# Designing a minibinder against a Streptomyces peptidase inhibitor

The target was a peptidase inhibitor from Streptomyces.

Target sequence: MRFTRIAVVASTLALAGGGMVATAGSAQAAKSDCPKTYLCSWAVPSFVGTPGKVAGNNSNLRQYTKFANSRSMYNNGTSCSVRVWSGTYQTGSSVVFKIGYQLSETKNSVLKNGAGSNRWC

Starting binder: QSVSGLLGPGSERYKPRARRYLERQASRIPRMSARELRRFISTFLRLELGDDYDPRVAAFIRNMSDEQLRAFAEMLL

Structure prediction before any mutation:
Amino acid sequence: MRFTRIAVVASTLALAGGGMVATAGSAQAAKSDCPKTYLCSWAVPSFVGTPGKVAGNNSNLRQYTKFANSRSMYNNGTSCSVRVWSGTYQTGSSVVFKIGYQLSETKNSVLKNGAGSNRWC
Amino acid sequence: QSVSGLLGPGSERYKPRARRYLERQASRIPRMSARELRRFISTFLRLELGDDYDPRVAAFIRNMSDEQLRAFAEMLL
């Protein structure tokens, strides 16, 4: 969802609209805890609080509560996209997060029941 | 789709205390004032985030406009 990233930038009354984090500072600070080259996930919408974070390819993200119960997700990768599956071991439906993509709410996506695995590139 | 009509598909995965709190408050959310929404969101996020609740979360809640509070509360459903 391209509008999610733009909504973080434009997520004021005029541009941010509902559901988006209003203050760039506080939302940005939470995302700043996501290291470069990591995929990060929060158990609530809009990247609030300390994220769960993973590097590399993971066959079982459901072992991490913030991925199993994901409600927002951020690809802070620097080199390529990351594919995220709903199931473990690359099963179920999947979605590709391009570099820098921010999904502020998973409930309207294939990740509505959480994330099970990921693979870069 | 929500089976209860008020809770969305992601809400089932909240921690038990946070989910029970949300269930008790859900019917009231459409009629909450901004002050009530801040209290509701703050309480919910403390229950759900636990140790992941830090001063930036408090700032996030404090700095939301009335429209943003309502939108965020609805996203939690």

All structures and outcomes were computed, and none was confirmed by experiment.

## Design 1: G8S

G8S underperformed the starting binder in silico by a wide margin. Neither residue at this loop position made steady contact with the target, yet the pose shifted, and binder R13 and Y14 lost hydrogen bonds to target N69 and R71, respectively. Serine may have acted indirectly by restricting the loop.

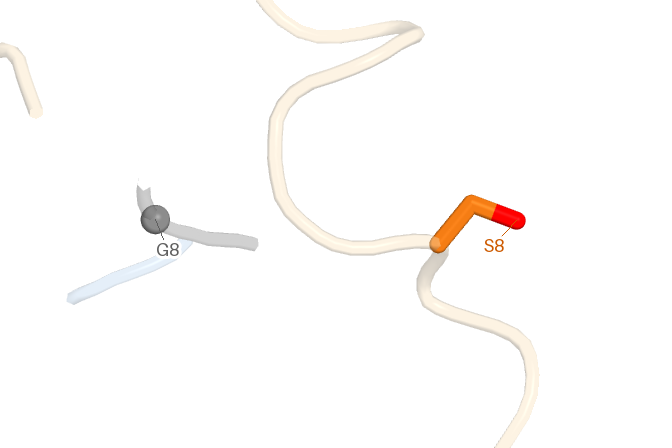
G8S, with the old binder laid onto the new pose and no target residue near enough to draw; close-ups show old side chains in gray, new ones in orange and target residues in blue. Each close-up shows one of several predicted models, with close polar atoms joined by dashes; the text follows the consensus of the predictions, so the two can differ.

## Design 2: D52K and E67Q

Together, D52K and E67Q greatly underperformed the start in silico. Loop residue D52 had formed a backbone hydrogen bond with target T50 and a salt bridge with target K66, while E67, in helix 5, had no steady contact. The variant could not be placed reliably, possibly because lysine turned attraction to K66 into repulsion.

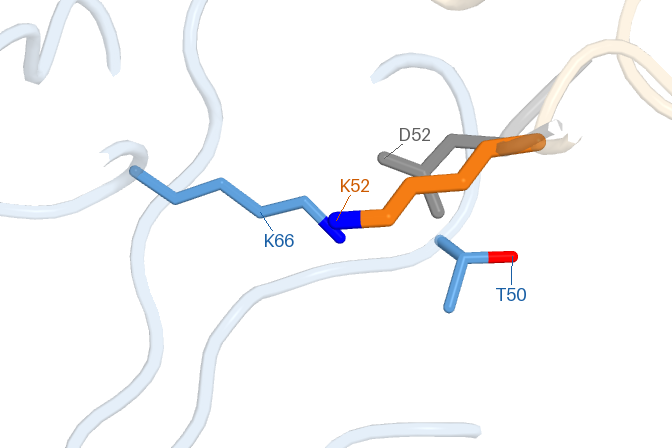
D52K laid onto the earlier pose, beside target T50 and K66.

## Design 3: E48A and F60R

The design with E48A and F60R outperformed the start in silico and became the running best. In helix 3, alanine gave up most of E48's contact with target V44. In helix 4, F60 had rested on target V48, whereas arginine lay against target S26 and A27 and hydrogen-bonded to the backbone of S46 and F47. Its long side chain is well suited to reaching backbone carbonyls, although neither substitution was tested alone.

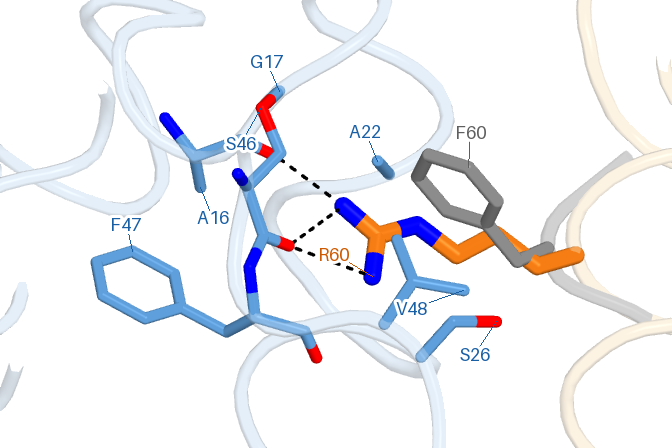
F60R among target residues including S26, S46, F47 and V48.

## Design 4: R60I and M75S

Combining R60I with M75S gave a design that sharply underperformed the running best in silico. No dependable pose emerged. Isoleucine could not supply arginine's side-chain hydrogen bonds, and serine removed most of the helix 5 side chain that had covered target P45 and S46. Either loss could have been responsible.

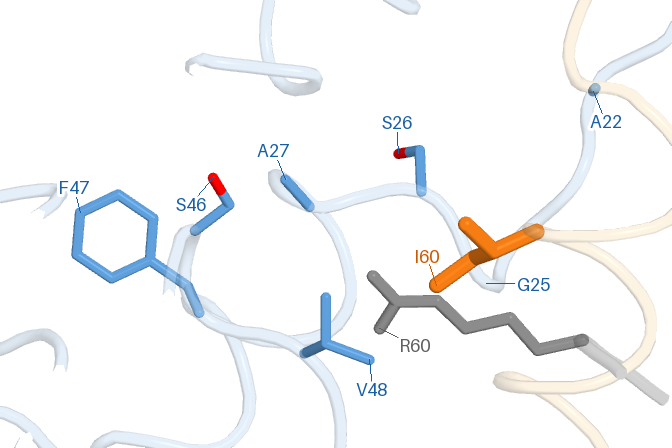
R60I near target S26, A27, S46 and F47.

## Design 5: L49F

On its own, L49F underperformed heavily in silico. This helix 3 leucine had nestled against target V44 and V48, and with phenylalanine the binder's placement became uncertain. Both residues are hydrophobic, so the likely difficulty was the size and shape of the ring.

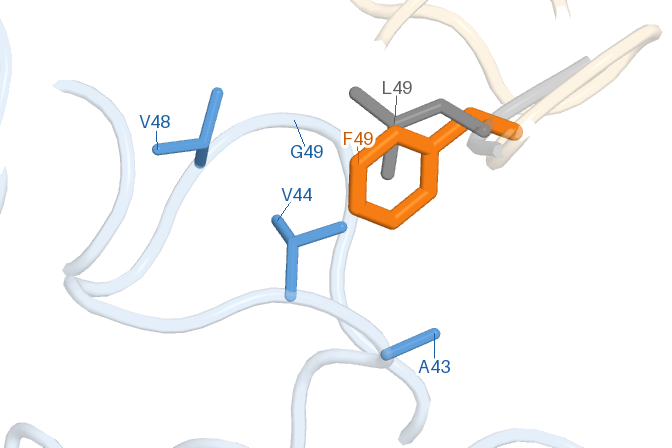
L49F laid onto the earlier pose, with target A43, V44, V48 and G49.

## Design 6: N63R and L76A

In silico, N63R with L76A underperformed the running best. Position 63 in helix 4 went from no steady contact to merely grazing target T23 and S26. In helix 5, alanine kept little of leucine's packing against target P45, and binder F72 lost contact with target V48. Reduced nonpolar contact plausibly outweighed anything the arginine added.

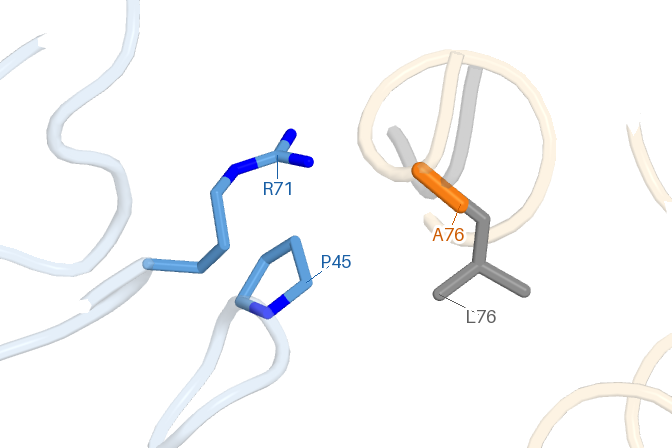
L76A beside target P45 and R71.

## Design 7: D52H and M75D

The pair D52H and M75D underperformed in silico by a large margin. Histidine removed the negative charge facing target K66, while aspartate put a charge where methionine had met the nonpolar ring of target P45. With no reliable pose, their effects could not be separated.

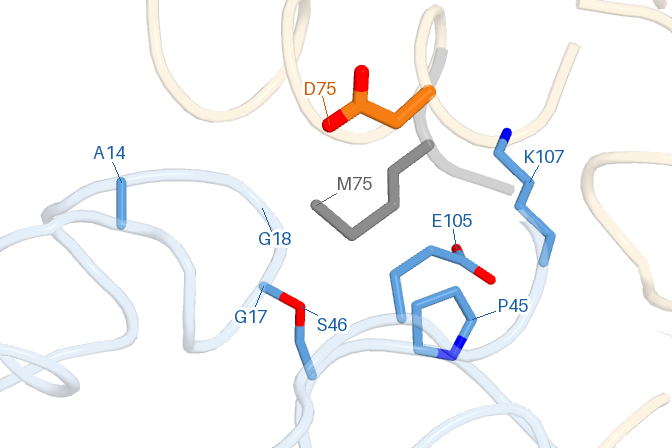
M75D laid onto the earlier pose, near target P45, S46, E105 and K107.

## Design 8: D52H

D52H alone greatly underperformed the running best in silico. This substitution was enough to leave the pose unresolved. Histidine is bulkier than aspartate and mostly neutral, so it probably could replace neither the salt bridge to target K66 nor the close fit at T50.

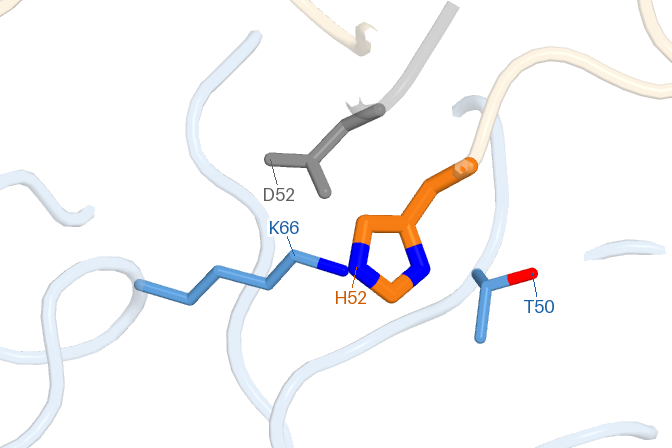
D52H with target T50 and K66.

## Design 9: K15T, R56D, Q68E and M75I

With K15T, R56D, Q68E and M75I, the binder underperformed severely in silico. K15, in a loop, and Q68, in helix 5, had lacked steady contacts. R56, in helix 4, had hydrogen-bonded to the backbone of target A29 and formed a salt bridge with target D33, which aspartate would be expected to repel. Branched isoleucine may also have fitted poorly at target P45, but there was no trustworthy pose to inspect.

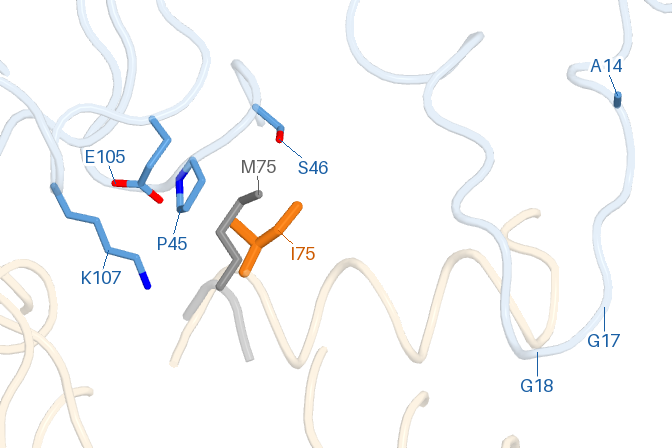
M75I near target P45, S46, E105 and K107.

## Design 10: L45A and R60P

L45A plus R60P strongly underperformed the running best in silico. The complex could not be modelled with confidence. Alanine shortened a helix 3 side chain that had lain against target V44 and V48, while proline removed arginine's hydrogen-bonding group and may have distorted helix 4.

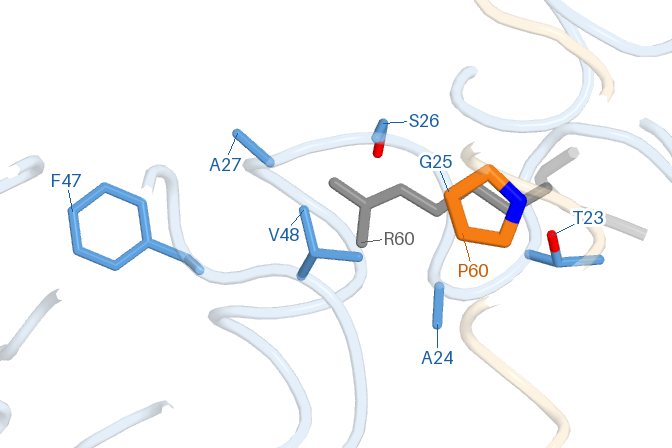
R60P near target S26, A27, F47 and V48.

## Design 11: Y14M, A48V, D52E and S65L

The design carrying Y14M, A48V, D52E and S65L underperformed in silico by a wide margin. In a shifted pose, binder V48 packed against target V44, but binder L49 lost its contacts with target V44 and V48. Loop residue M14 lacked tyrosine's hydrogen bond to target R71, and loop position 65 still had no steady contact. E52 kept the salt bridge to target K66 but lost the backbone bond and packing at T50, hinting that length mattered here as well as charge.

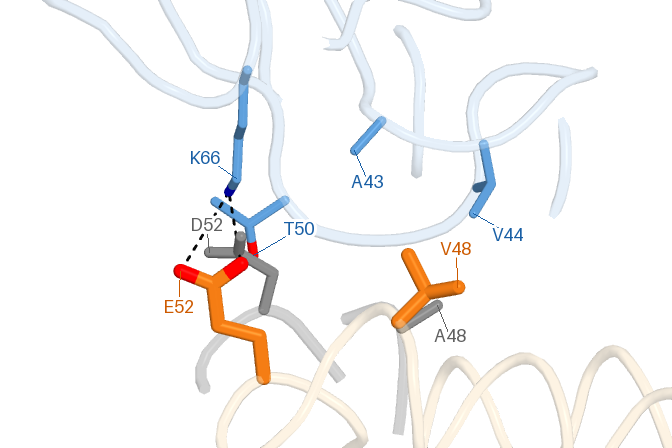
D52E and A48V with target A43, V44, T50 and K66.

## Design 12: A48S, R56P, V57L and L76I

Made together, A48S, R56P, V57L and L76I greatly underperformed in silico. No credible pose was found. Proline removed the charge paired with target D33 and probably strained helix 4. V57L and L76I reshaped side chains that had fitted against target V48 and P45, respectively, whereas binder A48 had only brushed target V44.

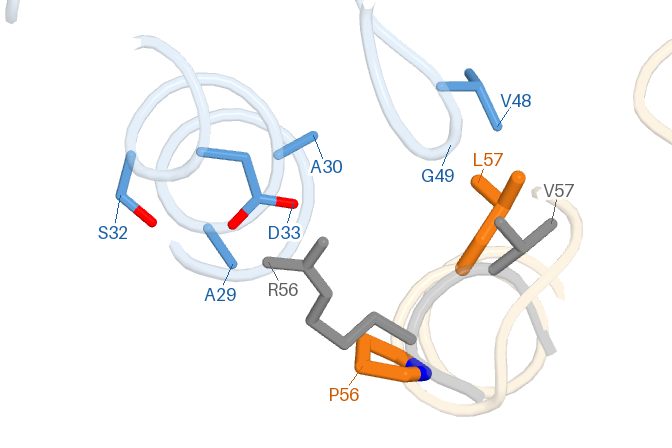
R56P and V57L laid onto the earlier pose, near target A29, D33 and V48.

## Design 13: V3A, G8S, Y21F and F72Y

With V3A, G8S, Y21F and F72Y, the binder outperformed the running best in silico, and all four substitutions were carried forward. In helix 5, Y72 kept phenylalanine's contact with target V48, packed against target P45 and hydrogen-bonded to its backbone. That made tyrosine a plausible, though unisolated, source of the gain. Binder R13 and M75 also regained backbone hydrogen bonds to target N69 and K107, respectively.

Positions 3, in a loop, and 21, in helix 2, made no steady contact before or after, and S8 only skimmed target R71 and K107. The contacts did not explain why G8S, so costly alone, was tolerated here.

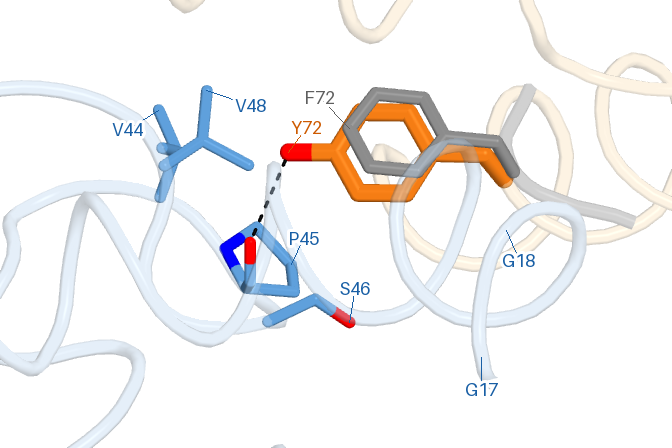
F72Y near target V44, P45, S46 and V48.

## Design 14: S11Q

S11Q underperformed the new running best in silico. The helix 1 serine had hydrogen-bonded to target R71, which glutamine scarcely touched, suggesting that the shorter side chain better matched the distance. Binder R56 also lost its packing against target A29.

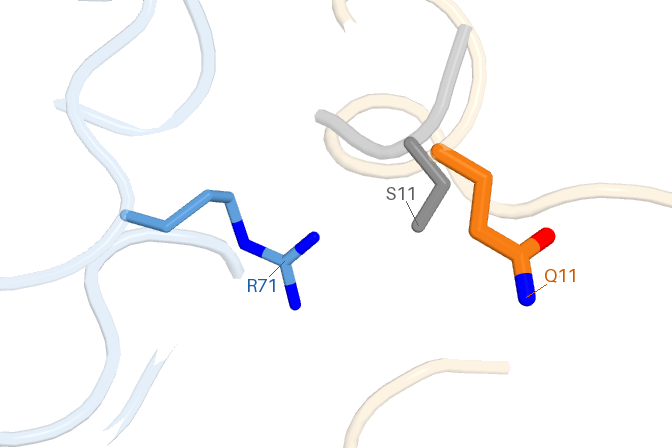
S11Q beside target R71.

## Design 15: F44H and L45M

Pairing F44H with L45M produced a design that underperformed heavily in silico. In helix 3, F44 had lightly touched target V44, and L45 had packed against it. The variant's placement was uncertain; a more polar ring or a more flexible chain may have disturbed this hydrophobic patch or the binder's own fold.

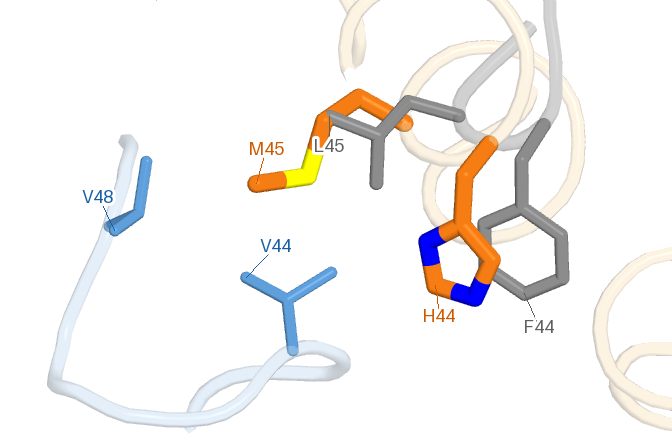
L45M and F44H with target V44 and V48.

## Design 16: G10D, Y14E, L45M and R56N

In silico, the combination of G10D, Y14E, L45M and R56N severely underperformed the running best. It gave no reliable pose. Aspartate added charge in helix 1, where glycine had grazed target R71 and K112. The other substitutions replaced the tyrosine bonded to target R71, the leucine against V44 and the arginine paired with D33, so no single cause could be assigned.

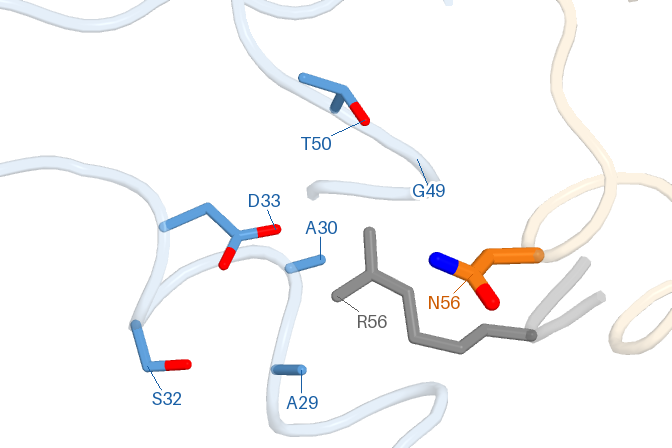
R56N near target A29, A30, S32 and D33.

## Design 17: G10A

G10A outperformed the running best in silico and was kept. Where glycine had made only glancing contact, alanine packed against target R71 and K107, although binder Y14 lost its packing on R71 while keeping the hydrogen bond. The methyl group probably filled a small gap and may also have steadied helix 1.

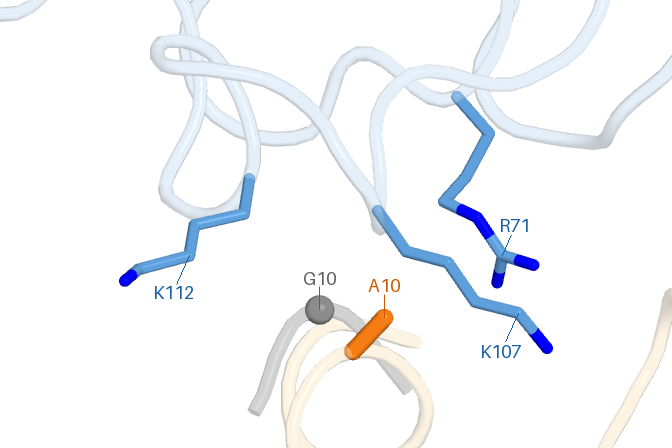
G10A with target R71, K107 and K112.

## The final design

Design 17 was the overall best and far outperformed the start in silico. It carried V3A, G8S, G10A, Y21F, E48A, F60R and F72Y, and its interface was predicted with confidence.

Final binder: QSASGLLSPASERYKPRARRFLERQASRIPRMSARELRRFISTFLRLALGDDYDPRVAARIRNMSDEQLRAYAEMLL

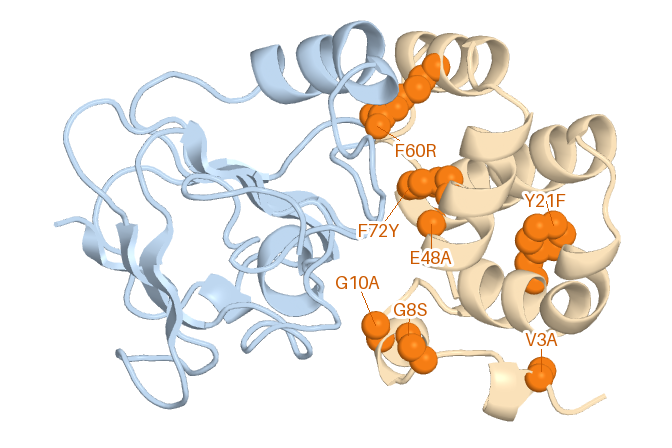
The final complex, with the target in pale blue, the binder in pale orange and side chains that differ from the start as orange spheres.

## What this target wants from a binder

The predictions favored closely fitted nonpolar side chains over target V44, P45 and V48, supplied by binder L45, L49, V57, M75 and L76, with Y72 adding both a ring and a hydrogen bond. Around this patch they favored aspartate at binder position 52 for target T50 and K66, arginine at 56 for target A29 and D33, and arginine at 60 for the target backbone at S46 and F47. Near target R71, the preferred binder had a small alanine at 10 and hydrogen-bonding hydroxyls at S11 and Y14. Binder R13, never varied, engaged target N69, K112 and N113.

The clearest things to avoid, each tested alone, were phenylalanine at 49, histidine at 52, glutamine at 11 and, in the starting background, serine at 8. Combined substitutions argued less directly against charge reversal at 52 or 56, proline in helix 4, and shorter or polar replacements for the hydrophobic residues at 45, 75 and 76.